The binder covered a patch of the ribonuclease P protein component from Pseudomonadota where a helix lay beside a β-sheet. Phenylalanine, valine, alanine and isoleucine gave this surface a nonpolar middle, and arginines and lysines gave it a positively charged rim.

Target sequence: MPETRKMLNRSEFVAAARHGRKLVSSSLVVQIHNRGDDAHPRIGITATRKIGNAVTRNRAKRRLRALARDVLARHARPGHDYVLIARHNTPTKAWPVMQAECDRLMADHSRHQP

Starting sequence of the 68-residue minibinder: FEPDIDEKDQDEIDKELDKFLKELAKKGENISKDEAFERWFKFINKRMKGKYSKEDYMLVFFISLILN

Predicted structure:
């Protein structure tokens, strides 16, 4: 499943942020963008300066990368881009809670299938 | 992934964006997110003397809206 771990480029991040569907939890936001094709899913991760300094942002991104690998990838669908966006508590939220939240968000996404 | 914007400029850009969004909400205008971005972009790009790409401003703007 290495295809679900392709990093989004700048324009792909913009498209997802601009047009995607927002799914919110306390420890992360997932933005989901339907590309309208059947190519492999792609994942992007970002953290704004507002969540903290560079050390904090890097910790948040590392935790979100692990979450994408361990939880999100099994829900990912062809033709979709997934952007995980850090929140203030992403660097410190209890790991089992983050996993449960991400799984819940992605289960909601899965329920929109016909 | 993060916008390619100098940290010192990012603080000013964030402040101007917060100000812009507050003004927009106060006026109660019914405009799309895309129109709001274009208005802010014209202002902020001129203020920063064209130093940063439109895509970087889009990242700042739309991610801020997502987290708001």

All structures and effects on binding described here were computed, and none was measured in a laboratory.

At the start, the binder's third helix laid Leu59, Phe62 and Ile66 across the target's Phe13, Val14, Ala17 and Ile85. Acidic residues of its first helix faced the target's Arg49, Lys50 and Arg57, while its N-terminal Phe1 paired backbone to backbone with target Ile45. Each trial mutated the best design so far, called the reference, and only improvements were carried forward.

Trial 1 put D11E and E55D on the binder, and predicted binding stayed about level with the reference. Binder residue 11 lost its salt bridge to target Arg49, while residue 55 stayed against target Arg10 and traded Ser11 for Val14. Both mutations preserved the negative charge, which may have mattered more than side-chain length.

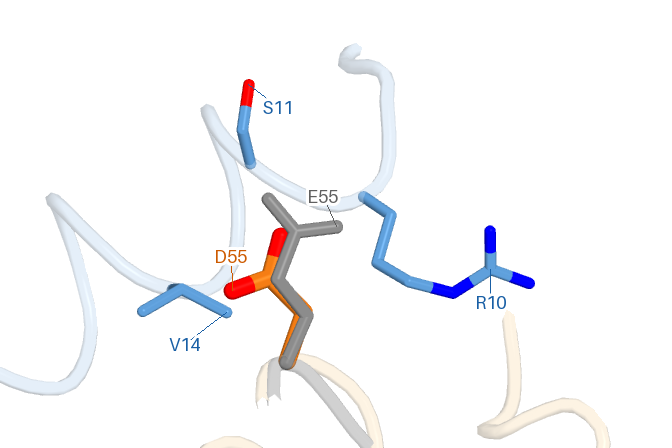
E55D beside target Arg10, Ser11 and Val14, with the old side chain gray, the new one orange and the target's residues blue. Here and below, any dashes link polar atoms that lie close in one sampled model; the text follows the consensus of the predictions, so the two can differ.

In trial 2, D4S seemed not to matter for predicted binding. Asp4, in the binder's N-terminal loop, had only grazed target Arg10. Serine formed a hydrogen bond to it, but an exposed hydrogen bond competes with water and often yields little.

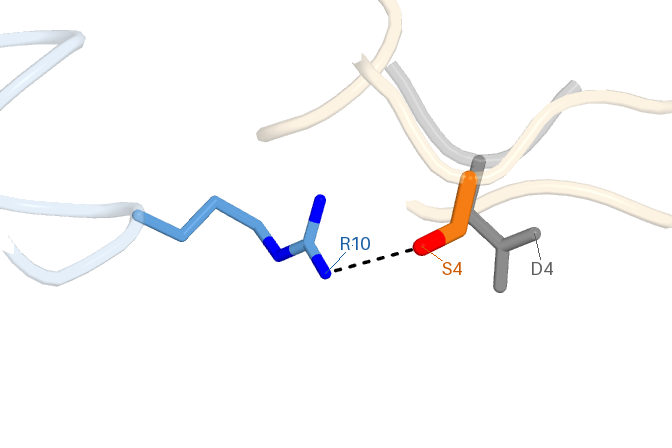
D4S beside target Arg10.

The D4Q and D18N variant of trial 3 was predicted to bind about as tightly as the reference. Binder Gln4 rested against target Arg10, while Asn18 gave up the aspartate's salt bridge to target Lys50. A new bridge from binder Asp14 to target Arg49 may have compensated.

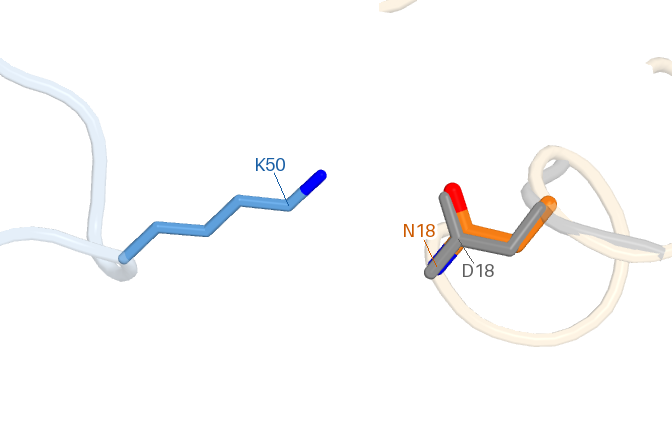
D18N beside target Lys50.

Given D4N and D14N in trial 4, the binder was expected to bind better, and it became the reference. The contacts at these positions did not explain why: residue 4 still brushed target Arg10, and residue 14 still lay against target Lys50. Elsewhere, binder Ile63 and Ile66 reached target Thr48 and Val29 respectively, and binder Ser64 hydrogen-bonded to Lys50. The third helix may have settled more closely, though neither mutation could be credited alone.

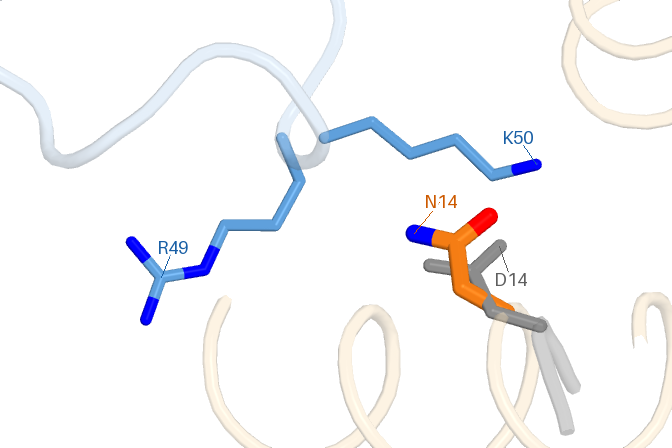
D14N beside target Arg49 and Lys50.

For F62H and I63V, in trial 5, the predicted outcome was a large loss of affinity. Binder His62 still met target Ala17 and Arg18, and Val63 still met target Thr48, but binder Leu59 lost contact with target Arg10 and Val14, and the N-terminal backbone switched its hydrogen bond from target Thr46 to Ala47. A more polar ring and a shorter neighbor perhaps seated the helix less well.

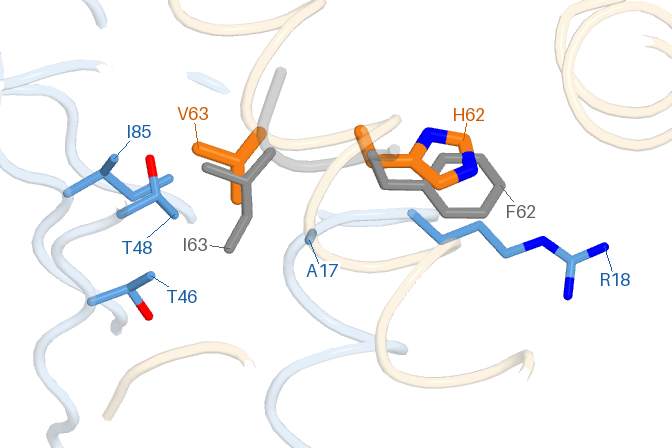
F62H and I63V among target Ala17, Arg18, Thr46, Thr48 and Ile85.

For the E2K variant of trial 6, modelled binding deteriorated. Binder Glu2 had formed salt bridges with target Arg57 and Lys61. Lysine lost these, leaving a backbone hydrogen bond to target Arg10, and its positive charge was presumably unwelcome in that basic corner.

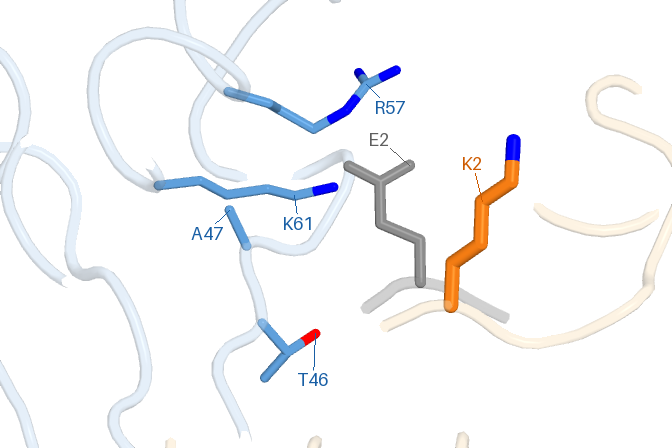
E2K near target Thr46, Ala47, Arg57 and Lys61.

Trial 7 put N4I and I66K on the binder, and predicted binding fell far below the reference. No reliable bound arrangement emerged, so the new contacts were unknown. Binder Ile66 had nestled among target Ala17, Lys22, Val29, Gln31 and Ile85, whereas Asn4 had hardly engaged the target. A charge in that largely nonpolar site, next to Lys22, was the likelier cause, although it was not tested alone.

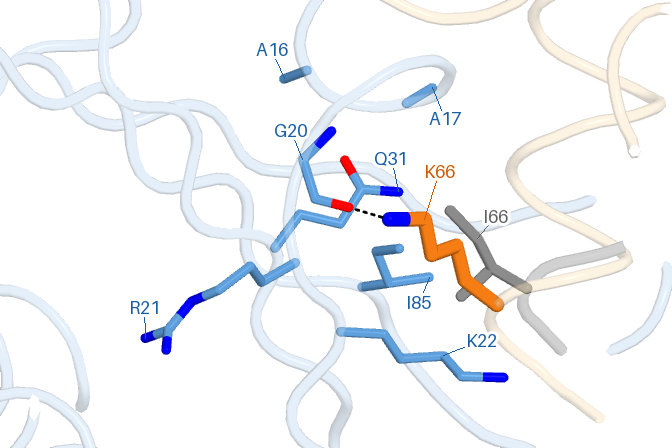
I66K near target Ala17, Lys22, Gln31 and Ile85.

In trial 8, L59I with N68Q seemed to help predicted binding, and both mutations entered the reference. Binder Ile59 kept target Phe13 and Val14 but left Arg10, which gained a salt bridge from binder Glu55. The binder's Gln68 only skimmed target Lys22, and its Lys33 gained a hydrogen bond to the backbone of target Arg18. Isoleucine's shape may have suited the nonpolar patch better, but the two mutations were not separated.

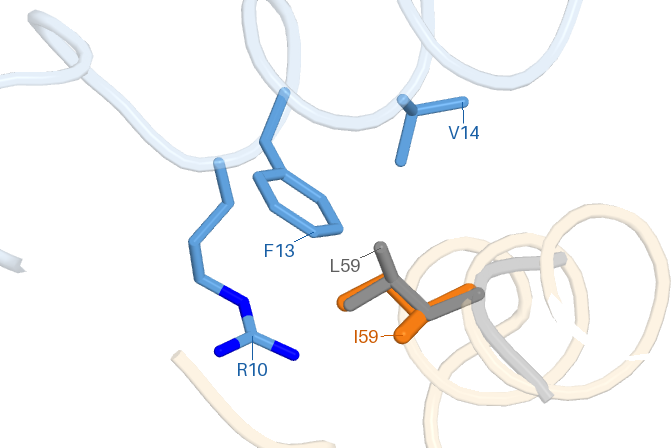
L59I beside target Arg10, Phe13 and Val14.

The I63V variant of trial 9 was computed to bind about as tightly as the reference. The shorter side chain kept target Phe13 and Thr46 and let go of Thr48 and Ile85. This tolerance pointed to F62H as the main problem in trial 5, though the reference had changed in between.

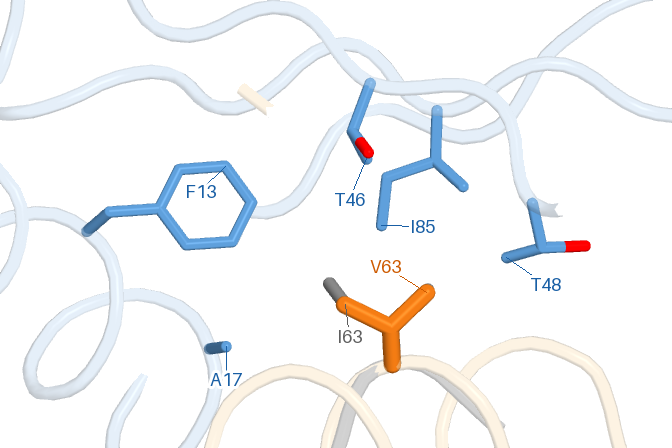
I63V among target Phe13, Ala17, Thr46, Thr48 and Ile85.

Given I59R and F62L in trial 10, the binder was expected to bind far worse. It could not be placed on the target with any certainty. Its Ile59 and Phe62 had covered the target helix at Phe13, Val14, Ala17 and Arg18. Arginine plausibly brought charge to a nonpolar spot flanked by target arginines, and losing the aromatic ring may have added to the cost.

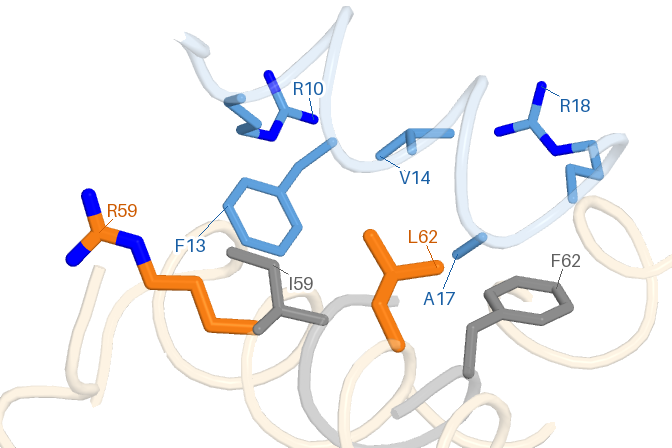
I59R and F62L near target Arg10, Phe13, Val14, Ala17 and Arg18.

For P3I, in trial 11, the prediction was a loss of affinity. Binder Pro3 had scarcely reached target Arg10, and isoleucine found no lasting contact. However, binder Phe1 lost its backbone hydrogen bonds to target Ile45 and Thr46. Proline restricts the backbone, so it had probably held the N-terminus in position against the target strand.

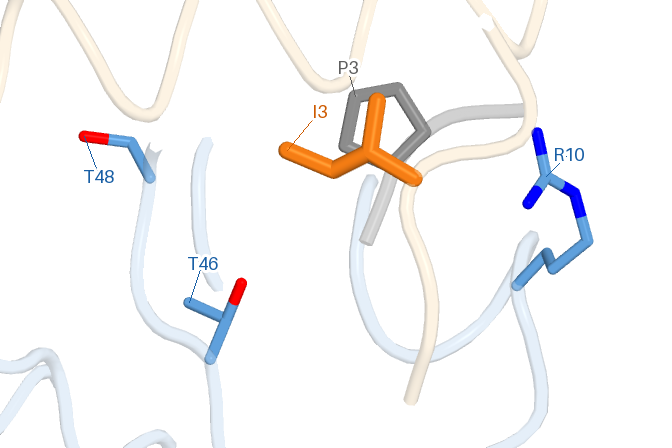
P3I near target Arg10, Thr46 and Thr48.

For the N4E and I63Y variant of trial 12, modelled binding was essentially unchanged. Binder Glu4 formed a salt bridge with target Arg10, and Tyr63 reached target Ala17 and Val83 while hydrogen-bonding to the backbone of Phe13. Meanwhile the binder's first helix lost contacts with target Arg49, Lys50 and Arg57, which may have cancelled the gains.

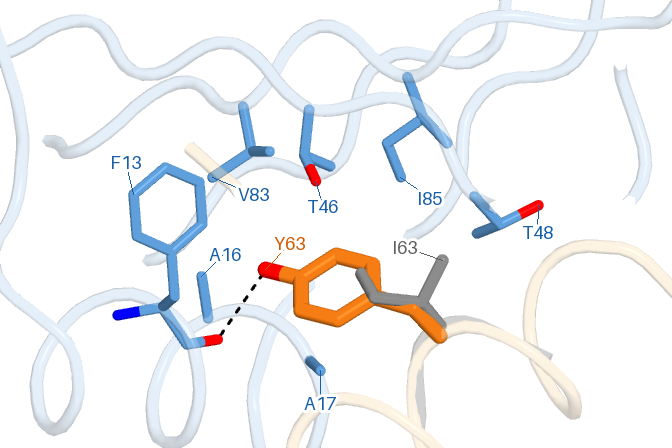
I63Y among target Phe13, Ala17, Thr46, Val83 and Ile85.

Trial 13 put F1L and I59V on the binder, and predicted binding went down. Binder Leu1 reproduced the contacts of phenylalanine, backbone hydrogen bonds included, whereas Val59 only grazed target Arg10, Phe13 and Val14. This suggested that valine was too short, without clearing F1L.

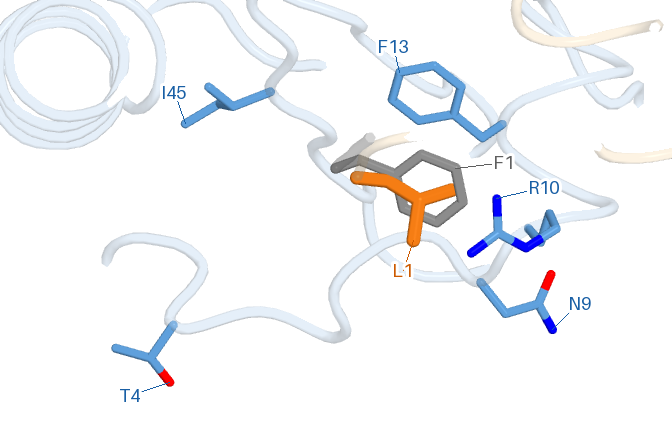
F1L near target Asn9, Arg10, Phe13 and Ile45.

In trial 14, I66T seemed to hurt predicted binding severely. Binder Thr66 kept the backbone hydrogen bond to target Lys22 and even added a hydrogen bond to Gln31, but it lost Ala17. Threonine is branched like isoleucine, yet smaller and polar. As trial 7 had suggested, this site apparently needed nonpolar bulk, which a new hydrogen bond could not replace.

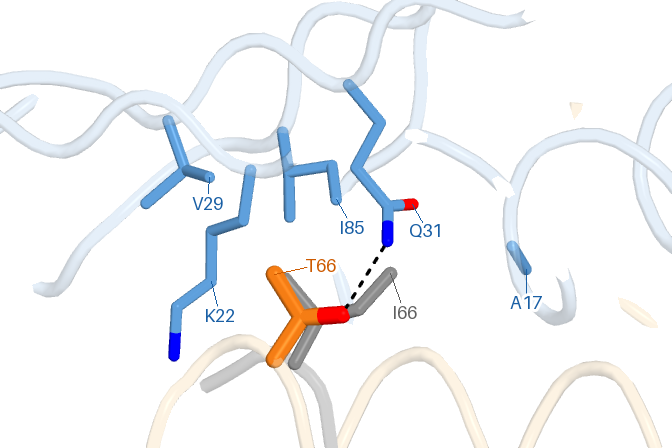
I66T among target Ala17, Lys22, Val29, Gln31 and Ile85.

The F1M variant of trial 15 was predicted to bind more tightly than the reference, and replaced it. Binder Met1 retained target Arg10 and Phe13, kept the backbone bonds to Ile45 and Thr46, and also reached Asn9. Its flexible, unbranched chain may have fitted better than a rigid ring. Binder Glu2 gained a backbone hydrogen bond to target Arg10 and lost its salt bridge to Arg57, so that particular bridge appeared dispensable.

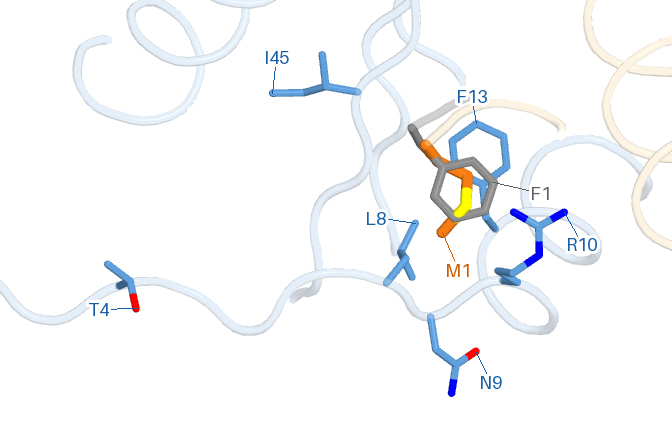
F1M near target Leu8, Asn9, Arg10, Phe13 and Ile45.

Given L65F in trial 16, the binder was expected to bind much as before. Leucine and phenylalanine alike made only glancing contact with target Lys22, so the larger side chain probably had little to act on.

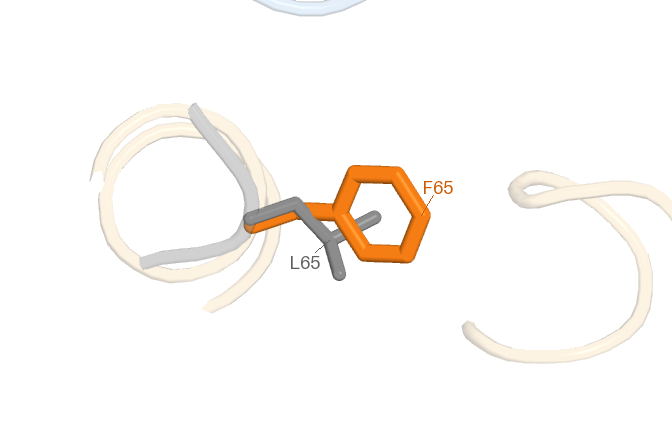
L65F, with no target residue close enough to be drawn.

For N4G and I59T, in trial 17, the predicted outcome was a large loss of affinity. The modelled complex was too uncertain for contacts to be read. Threonine would have put a small polar group where binder Ile59 had met target Phe13, and glycine may have loosened the N-terminal loop. Either or both could have been responsible.

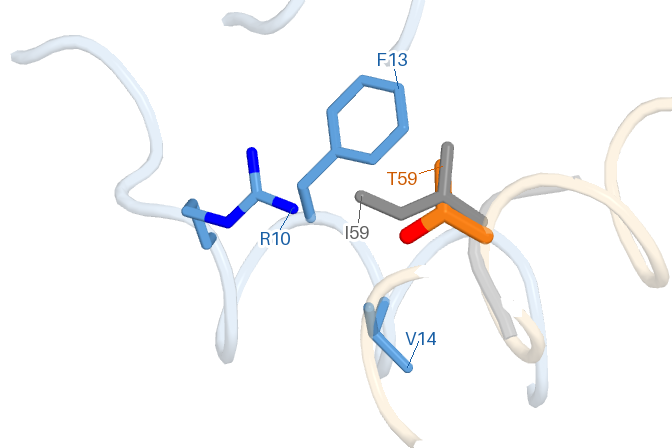
I59T, with the variant laid onto the earlier design's pose, near target Arg10, Phe13 and Val14.

For the D18E and I59V variant of trial 18, computed binding deteriorated. Binder Glu18 failed to keep the salt bridge to target Lys50. Val59 still touched target Phe13, but nearby binder Glu55 lost its bonds to target Arg10 and Ser11. Valine at 59 had now accompanied a predicted decline twice, though never as a lone mutation.

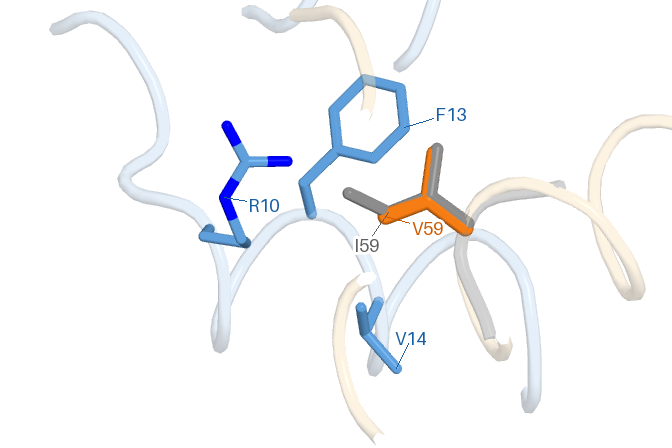
I59V beside target Arg10, Phe13 and Val14.

Trial 19 put D18K on the binder, and predicted binding stayed about flat. The salt bridge to target Lys50 disappeared, and binder Lys18 found no stable partner. Since even charge reversal was tolerated, that bridge probably contributed little, leaving I59V the likelier cause in trial 18.

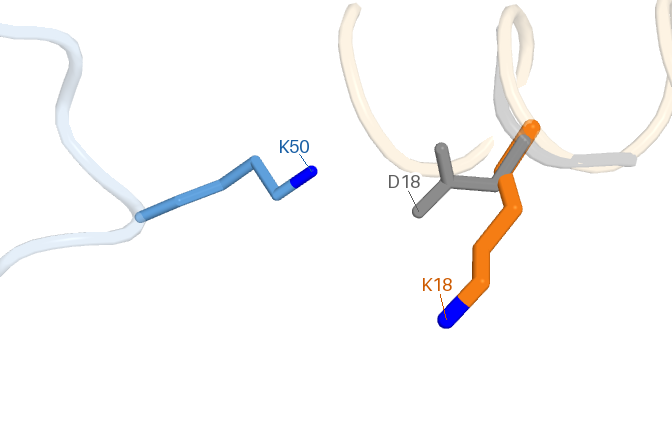
D18K near target Lys50.

The best design overall was that of trial 15, which carried F1M, D4N, D14N, L59I and N68Q. It was predicted to bind far better than the starting design, with a confidently modelled interface.

Its sequence: MEPNIDEKDQDEINKELDKFLKELAKKGENISKDEAFERWFKFINKRMKGKYSKEDYMIVFFISLILQ

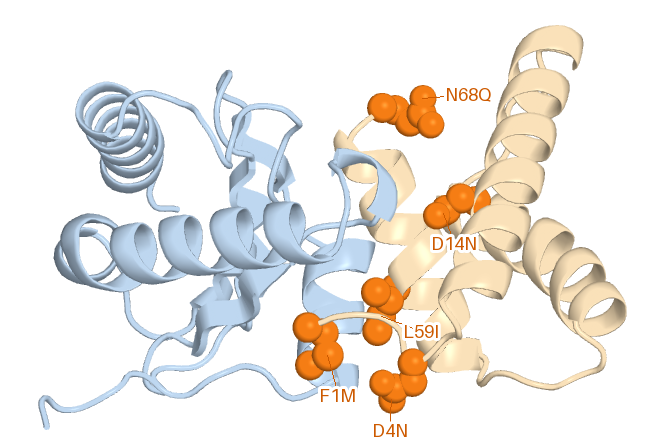
The whole final complex, with the target pale blue, the binder pale orange and the side chains that differ from the start as orange spheres.

The predictions favored a binder that held this target with both its N-terminus and its third helix. At the N-terminus, they preferred methionine at position 1, its backbone paired with target Ile45, an acidic residue at 2 facing target Lys61, and proline at 3. On the helix, they favored isoleucine at 66 and, on the less direct evidence of paired mutations, isoleucine at 59 against target Phe13 and phenylalanine at 62 against target Ala17 and Arg18. Binder position 63 accepted side chains from valine to tyrosine, positions 18 and 65 were permissive, and position 4 tolerated several polar residues. Acidic side chains complemented the basic rim, but several individual salt bridges there seemed expendable. What the predictions argued against was reversing the charge at 2, giving up the proline at 3, and placing smaller, polar or positively charged side chains at 59, 62 or 66.